# Editing a minibinder against a bacterial kinase

The target is a bacterial serine/threonine protein kinase, possibly just one domain of it.

Target sequence: MISRAVLAVAGTLAIATACGCGKSFVIPTAPGFVKLEDQEPAYDYRATTADGVVVGVREIKHEPKGDTAFWVQAIKNQMRSMSGYALLETVEVTTKSGQKGTQMRFGHDEKGEPLLYWVTVFVTEKRIFVVEFGGTKAQLDRQATQLAWVLENFQGS

Starting binder: MKKNILFKVTYDKKKGELTVEAYEADLEELSLKELKKLKKKAKKNEKILEKFAKDNGSPYPSAGLDNFFNKVMLLQIEKVIKEKEKQ

All structures and binding effects described here are predicted by computer, not measured in a laboratory.

## Around the rim of the interface

The binder's Ala22, in its second strand, rests on target Pro41 and Ala42, while Gly64, in its second helix, grazes target Gln78, Met79 and Met82. How do A22F and G64F rate together? Neutral, the prediction says, so neither is kept. The pose shifts: Phe22 keeps the same partners, and Phe64 lies against Met79, Ser81 and Met82 with a backbone hydrogen bond to Gln78. Extra bulk brings no evident net benefit.

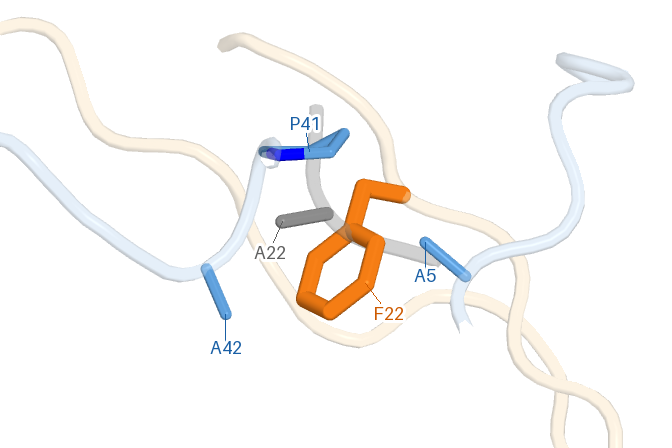
A22F near target Ala5, Pro41 and Ala42, with the old side chain gray, the new one orange and target residues blue. Each close-up shows one of several predicted models, with close polar atoms joined by dashes; only those that persist from model to model count as bonds in the text.

Lys71, in the binder's second helix, leans on target Gln78. Does K71R reduce binding? No, predicted binding holds, and the edit is set aside. Arginine meets the same glutamine, so either long, positive side chain seems to serve.

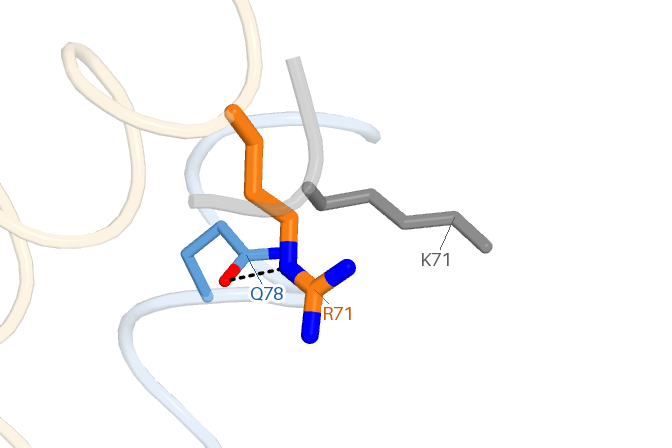
K71R beside target Gln78.

Lys2, in the binder's opening loop, touches target Lys61 and Lys126. Is the binder improved by K2R? It appears not; the computed result hardly changes, and lysine stays. Arg2 only brushes Lys61, suggesting that the original contacts between like charges contribute little.

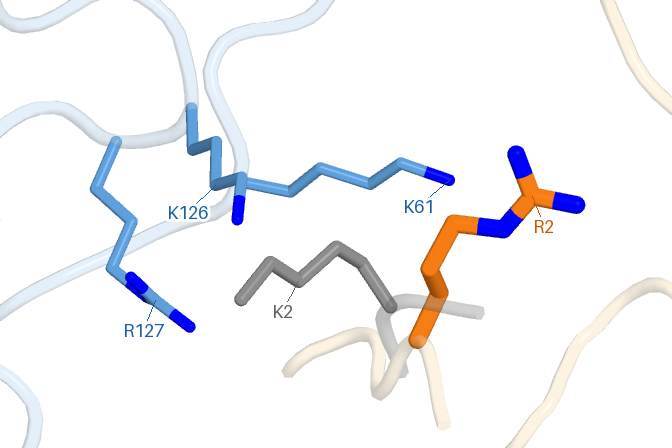
K2R with target Lys61, Lys126 and Arg127.

Tyr60, in the binder loop before the second helix, has no lasting target contact. Is Y60S beneficial, detrimental or neutral? Beneficial in the prediction, and this becomes the best design so far. Ser60 only skims target Ser83. Elsewhere, binder Met1 gains target Lys61 and Arg127, and binder Val20 gains Ala42, while binder Leu75 leaves Pro64. Any benefit is probably indirect.

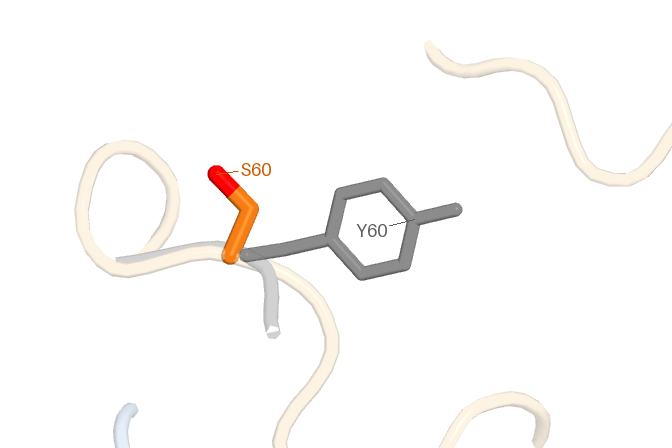
Y60S, with no target residue close enough to draw.

## The first strand and the helices

Binder Ile5, in the first strand, sits on target Ile60, and Phe68, in the second helix, nestles against target Trp71, Ala74, Ile75 and Gln78. After I5W and F68Q, how well does the binder bind? Far less well, by prediction, and both are dropped. No reliable pose emerges. Polar glutamine may suit that largely hydrophobic patch poorly, or tryptophan may crowd the strand; this step cannot separate them.

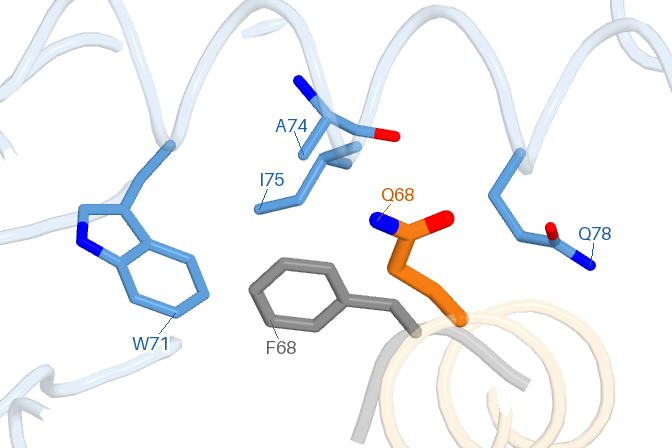
F68Q with target Trp71, Ala74, Ile75 and Gln78.

Asn4, in the binder's first strand, just reaches target Lys61. Does N4G bring stronger binding than the best design so far? No, modelled binding is about equal, so asparagine remains. Gly4 makes no stable contact. Binder Lys2 gains a salt bridge to target Asp44 while binder Met1 and Ile5 lose contacts, perhaps an even trade.

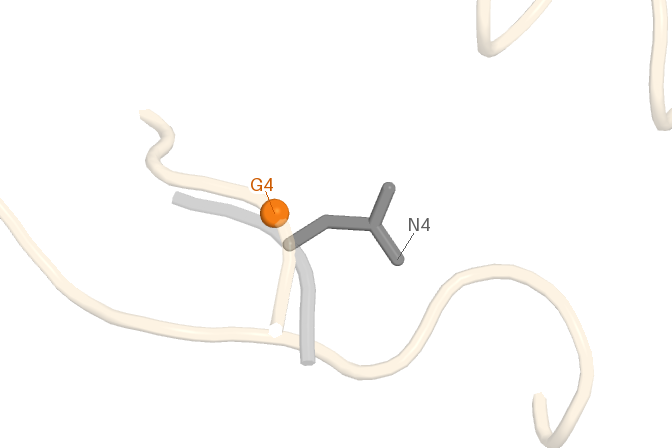
N4G, with no target residue within drawing range.

The binder's terminal Met1 lies on target Lys61 and Arg127, and its second-helix Val72 on target Ile60 and Trp71. How do M1Q and V72F rate? Harmful, according to the model, and neither is kept. Gln1 scarcely reaches Lys61. Phe72 retains valine's partners, but the pose moves and several binder strand contacts rearrange. The ring may be too large, though the methionine's removal could also matter.

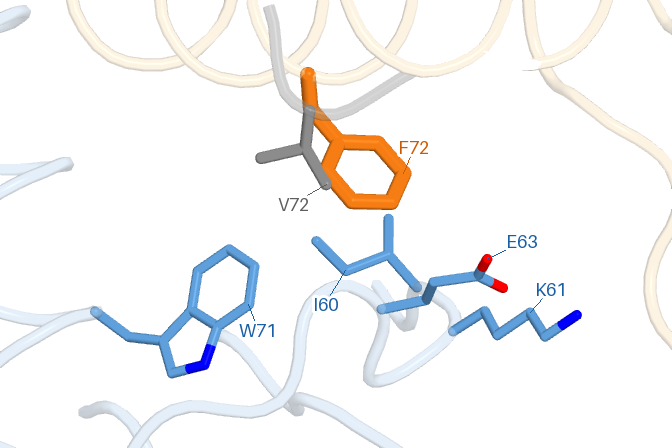
V72F among target Ile60, Lys61, Glu63 and Trp71.

Leu49, in the binder's first helix, lightly touches target Met82. Does L49S reduce binding? No, computed binding holds, though the edit is not adopted. Ser49 loses that touch, which was presumably worth little.

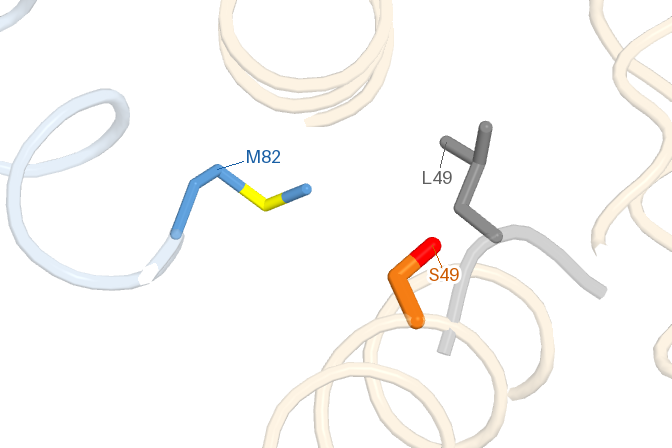
L49S near target Met82.

Binder loop residue Pro59 has no regular target partner, and Gly64 still grazes target Gln78, Met79 and Met82. Is the binder improved by P59K and G64A? It appears so in the prediction, and both carry forward. Lys59 also has no partner, but Ala64 settles against Met79, Met82 and Ser83, and binder Ser58 gains target His108. A methyl group may fill a small gap and steady the helix, although freeing the loop of proline could contribute.

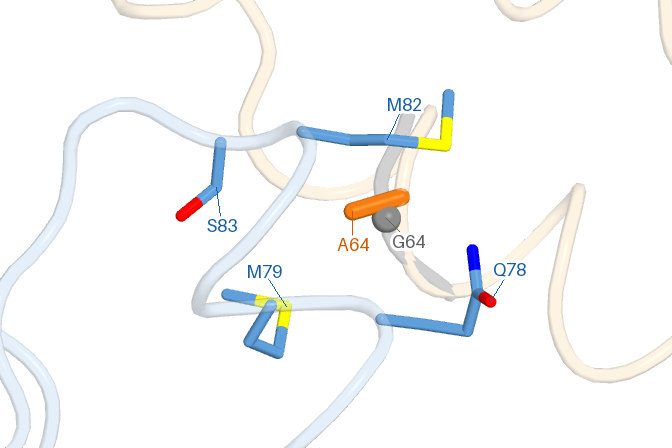
G64A beside target Gln78, Met79, Met82 and Ser83.

## Facing the target's strands

Binder Ile5 contacts target Ile60, while Leu65, in the second helix, contacts target Ile75, Val130 and Glu132. Which describes I5L with L65Y: beneficial, detrimental or neutral? Strongly detrimental in the model, so both are discarded. Leu5 keeps Ile60. Tyr65 reaches Arg58, Tyr117, Val119 and Val130 and hydrogen-bonds to Glu132, but the pose shifts and binder Val20 loses its backbone hydrogen bond with target Ala42. The ring may wedge the partners out of alignment, though neither edit is tested alone.

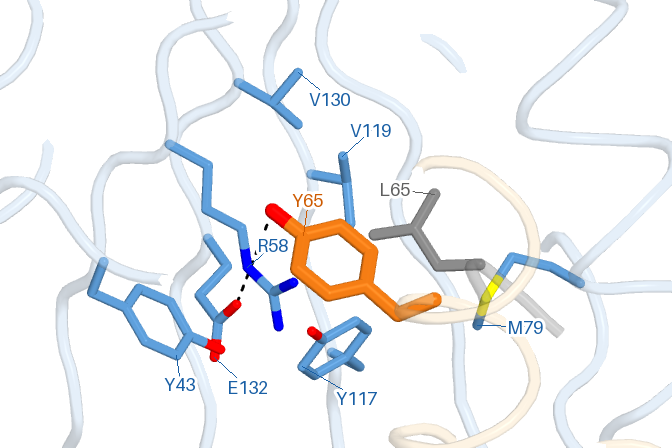
L65Y with target Arg58, Tyr117, Val119, Val130 and Glu132.

In the binder's second helix, Pro61 rests on target Tyr85 and Tyr117, and Val72 on target Ile60 and Trp71. After P61A and V72I, how well does it bind? Less well than before, the prediction suggests, and the pair is dropped. Both new residues keep their partners, but binder Val20 loses its hydrogen bond and binder Leu65 leaves target Ile75. Proline's rigidity or valine's compactness may matter; the contacts do not settle which.

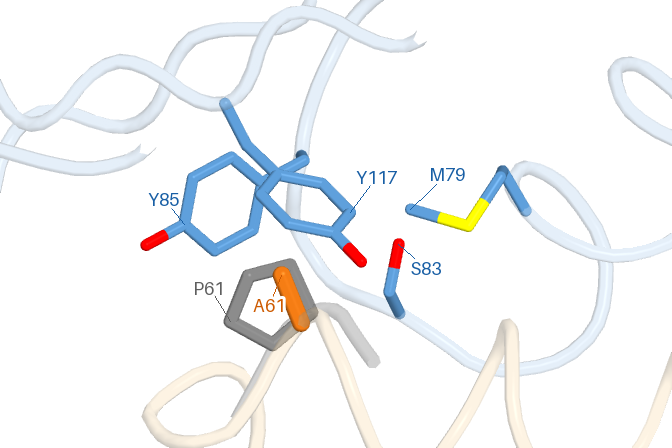
P61A near target Met79, Ser83, Tyr85 and Tyr117.

Binder Ala22 now touches only target Ala42. Does A22I give stronger binding than the best design so far? No, predicted binding weakens, and alanine stays. Ile22 adds Pro41, but the pose shifts and binder Val20 loses its grip on Ala42. Since phenylalanine was tolerated here alongside G64F, branching near the backbone may matter more than size.

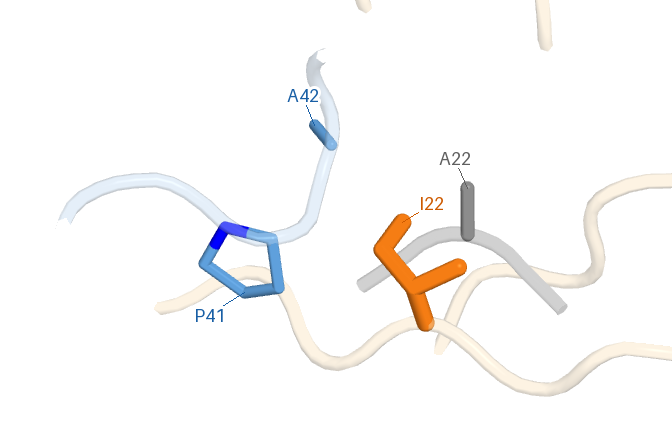
A22I against target Pro41 and Ala42.

Binder Leu65 still lies on target Ile75, Val130 and Glu132. How does L65I rate? Beneficial, the model indicates, making this the best design so far. Ile65 meets Arg58, Met79, Val119 and Glu132, while binder Ser62 and Asn67 gain hydrogen bonds to target Arg58 and Gln78, respectively. With size and hydrophobicity essentially unchanged, shape probably seats the helix better.

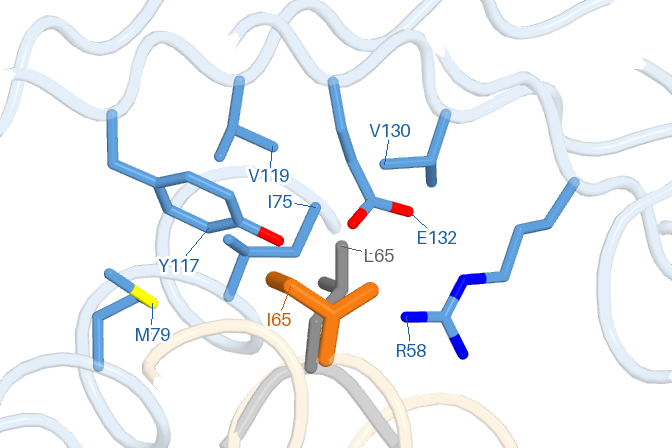
L65I among target Arg58, Ile75, Met79, Val119, Val130 and Glu132.

## Along the second helix and its neighbors

Binder Ile65 holds those contacts, and Val72 sits against target Ile60 and Trp71. Do I65L and V72G reduce binding? Yes, predicted binding falls sharply, and neither is retained. Leu65 returns to Ile75, while Gly72 hardly reaches Ile60 and Glu63 and loses Trp71. The drop exceeds the previous step's gain, suggesting that glycine adds its own cost by leaving a hollow or loosening the helix.

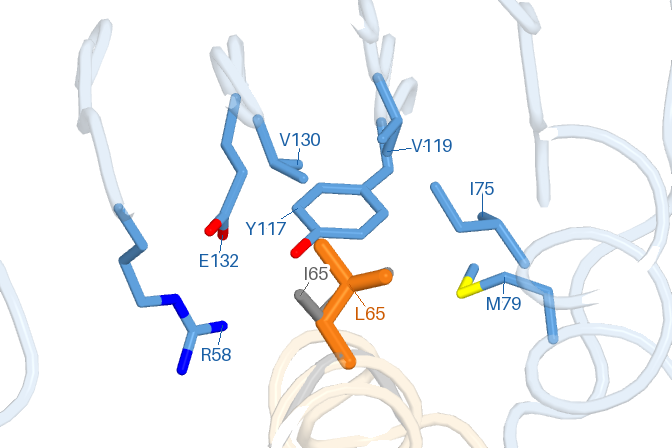
I65L with target Arg58, Ile75, Met79, Tyr117, Val119 and Glu132.

Asp66, on the same binder helix, forms a salt bridge with target Arg58. Is the binder improved by D66S? It appears not; the prediction is much the same, and aspartate stays. Ser66 hydrogen-bonds to Arg58, so a neutral polar partner seems sufficient.

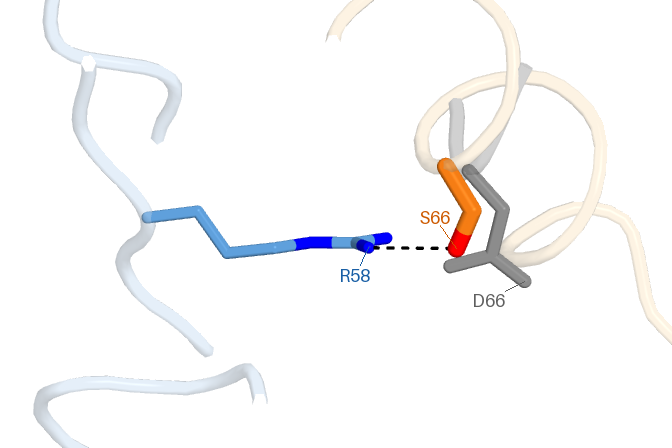
D66S beside target Arg58.

Ile5, in the binder's first strand, now only skirts target Glu59 and Ile60. Is I5T beneficial, detrimental or neutral? Neutral as computed, and it is not kept. Thr5 rests on Ile60, perhaps because its similar branching suits the strand despite greater polarity.

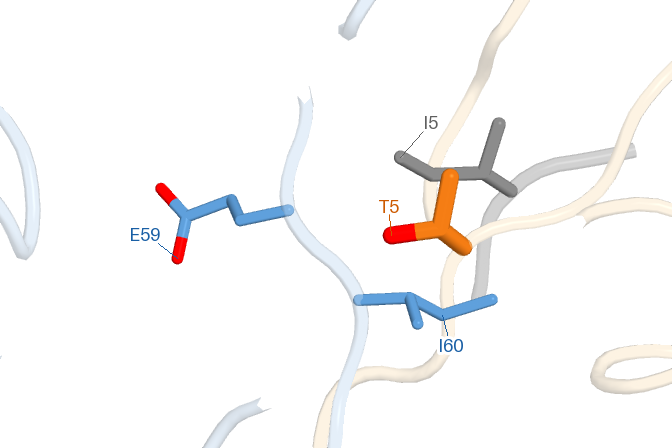
I5T near target Glu59 and Ile60.

Phe69, in the binder's second helix, covers target Arg58, Glu59, Ile60 and Val130. After F69W, how well does the binder bind? Much less well in the prediction, so phenylalanine remains. Trp69 trades Glu59 for Ile128 and keeps the rest. The contacts alone do not explain the drop, but the larger ring may fit poorly.

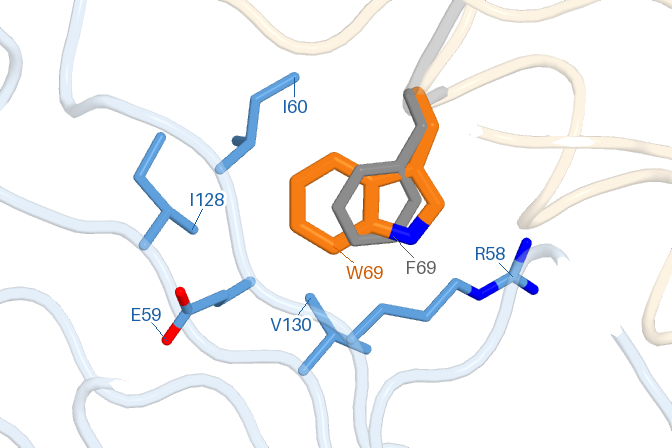
F69W against target Arg58, Glu59, Ile60, Ile128 and Val130.

Binder Ala63, in that helix, brushes target Met82. Does A63V bring stronger binding than the best design so far? No, expected binding roughly matches it, and the edit is left out. Val63 makes equally faint contact, suggesting a peripheral position.

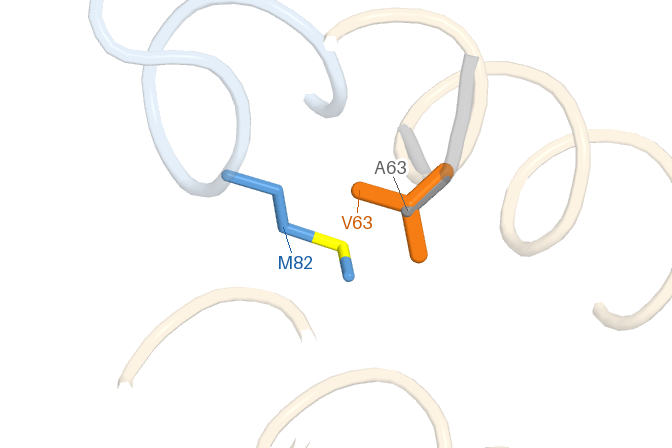
A63V near target Met82.

## What this target favors

The best design overall carries P59K, Y60S, G64A and L65I. It is predicted to bind far better than the starting binder, with a confidently modelled interface.

Final binder: MKKNILFKVTYDKKKGELTVEAYEADLEELSLKELKKLKKKAKKNEKILEKFAKDNGSKSPSAAIDNFFNKVMLLQIEKVIKEKEKQ

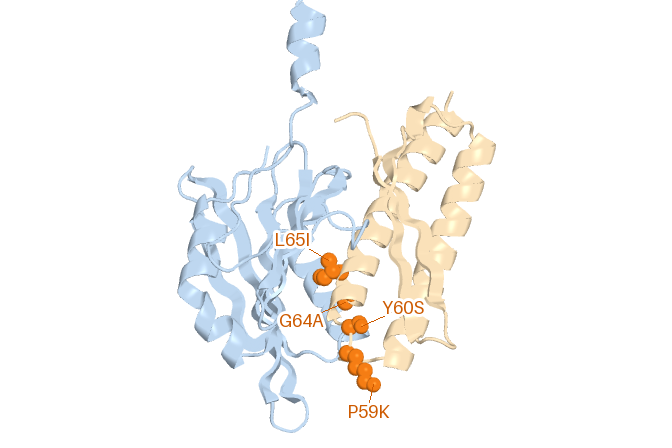
The final complex, with the target pale blue, the binder pale orange and side chains changed from the start as orange spheres.

The predictions favor a binder helix laying closely fitted hydrophobic side chains between the target's strands and helix. Binder Ile65 meets target Met79 and Val119, Phe69 covers target Ile60 and Val130, Phe68 faces target Trp71 and Ile75, and Val72 spans target Ile60 and Trp71. Binder Pro61 against target Tyr85 and Tyr117, and small Ala64 against target Met79, extend this surface. Support for positions 61, 64, 68 and 72 comes only from paired edits.

Around that core, the models favor a polar residue at binder position 66 for target Arg58, and serine over tyrosine at 60. Binder Gln76 and Lys79 engage target Glu63 but go untested. Binder positions 2, 4, 49, 63 and 71 tolerate the replacements tried.

The predictions argue against tryptophan at binder position 69 and isoleucine at 22 and, less certainly, against tyrosine at 65, glutamine at 68 or resizing Val72. They favor side chains that fit, since extra contacts can come at the cost of displacing the rest of the binder.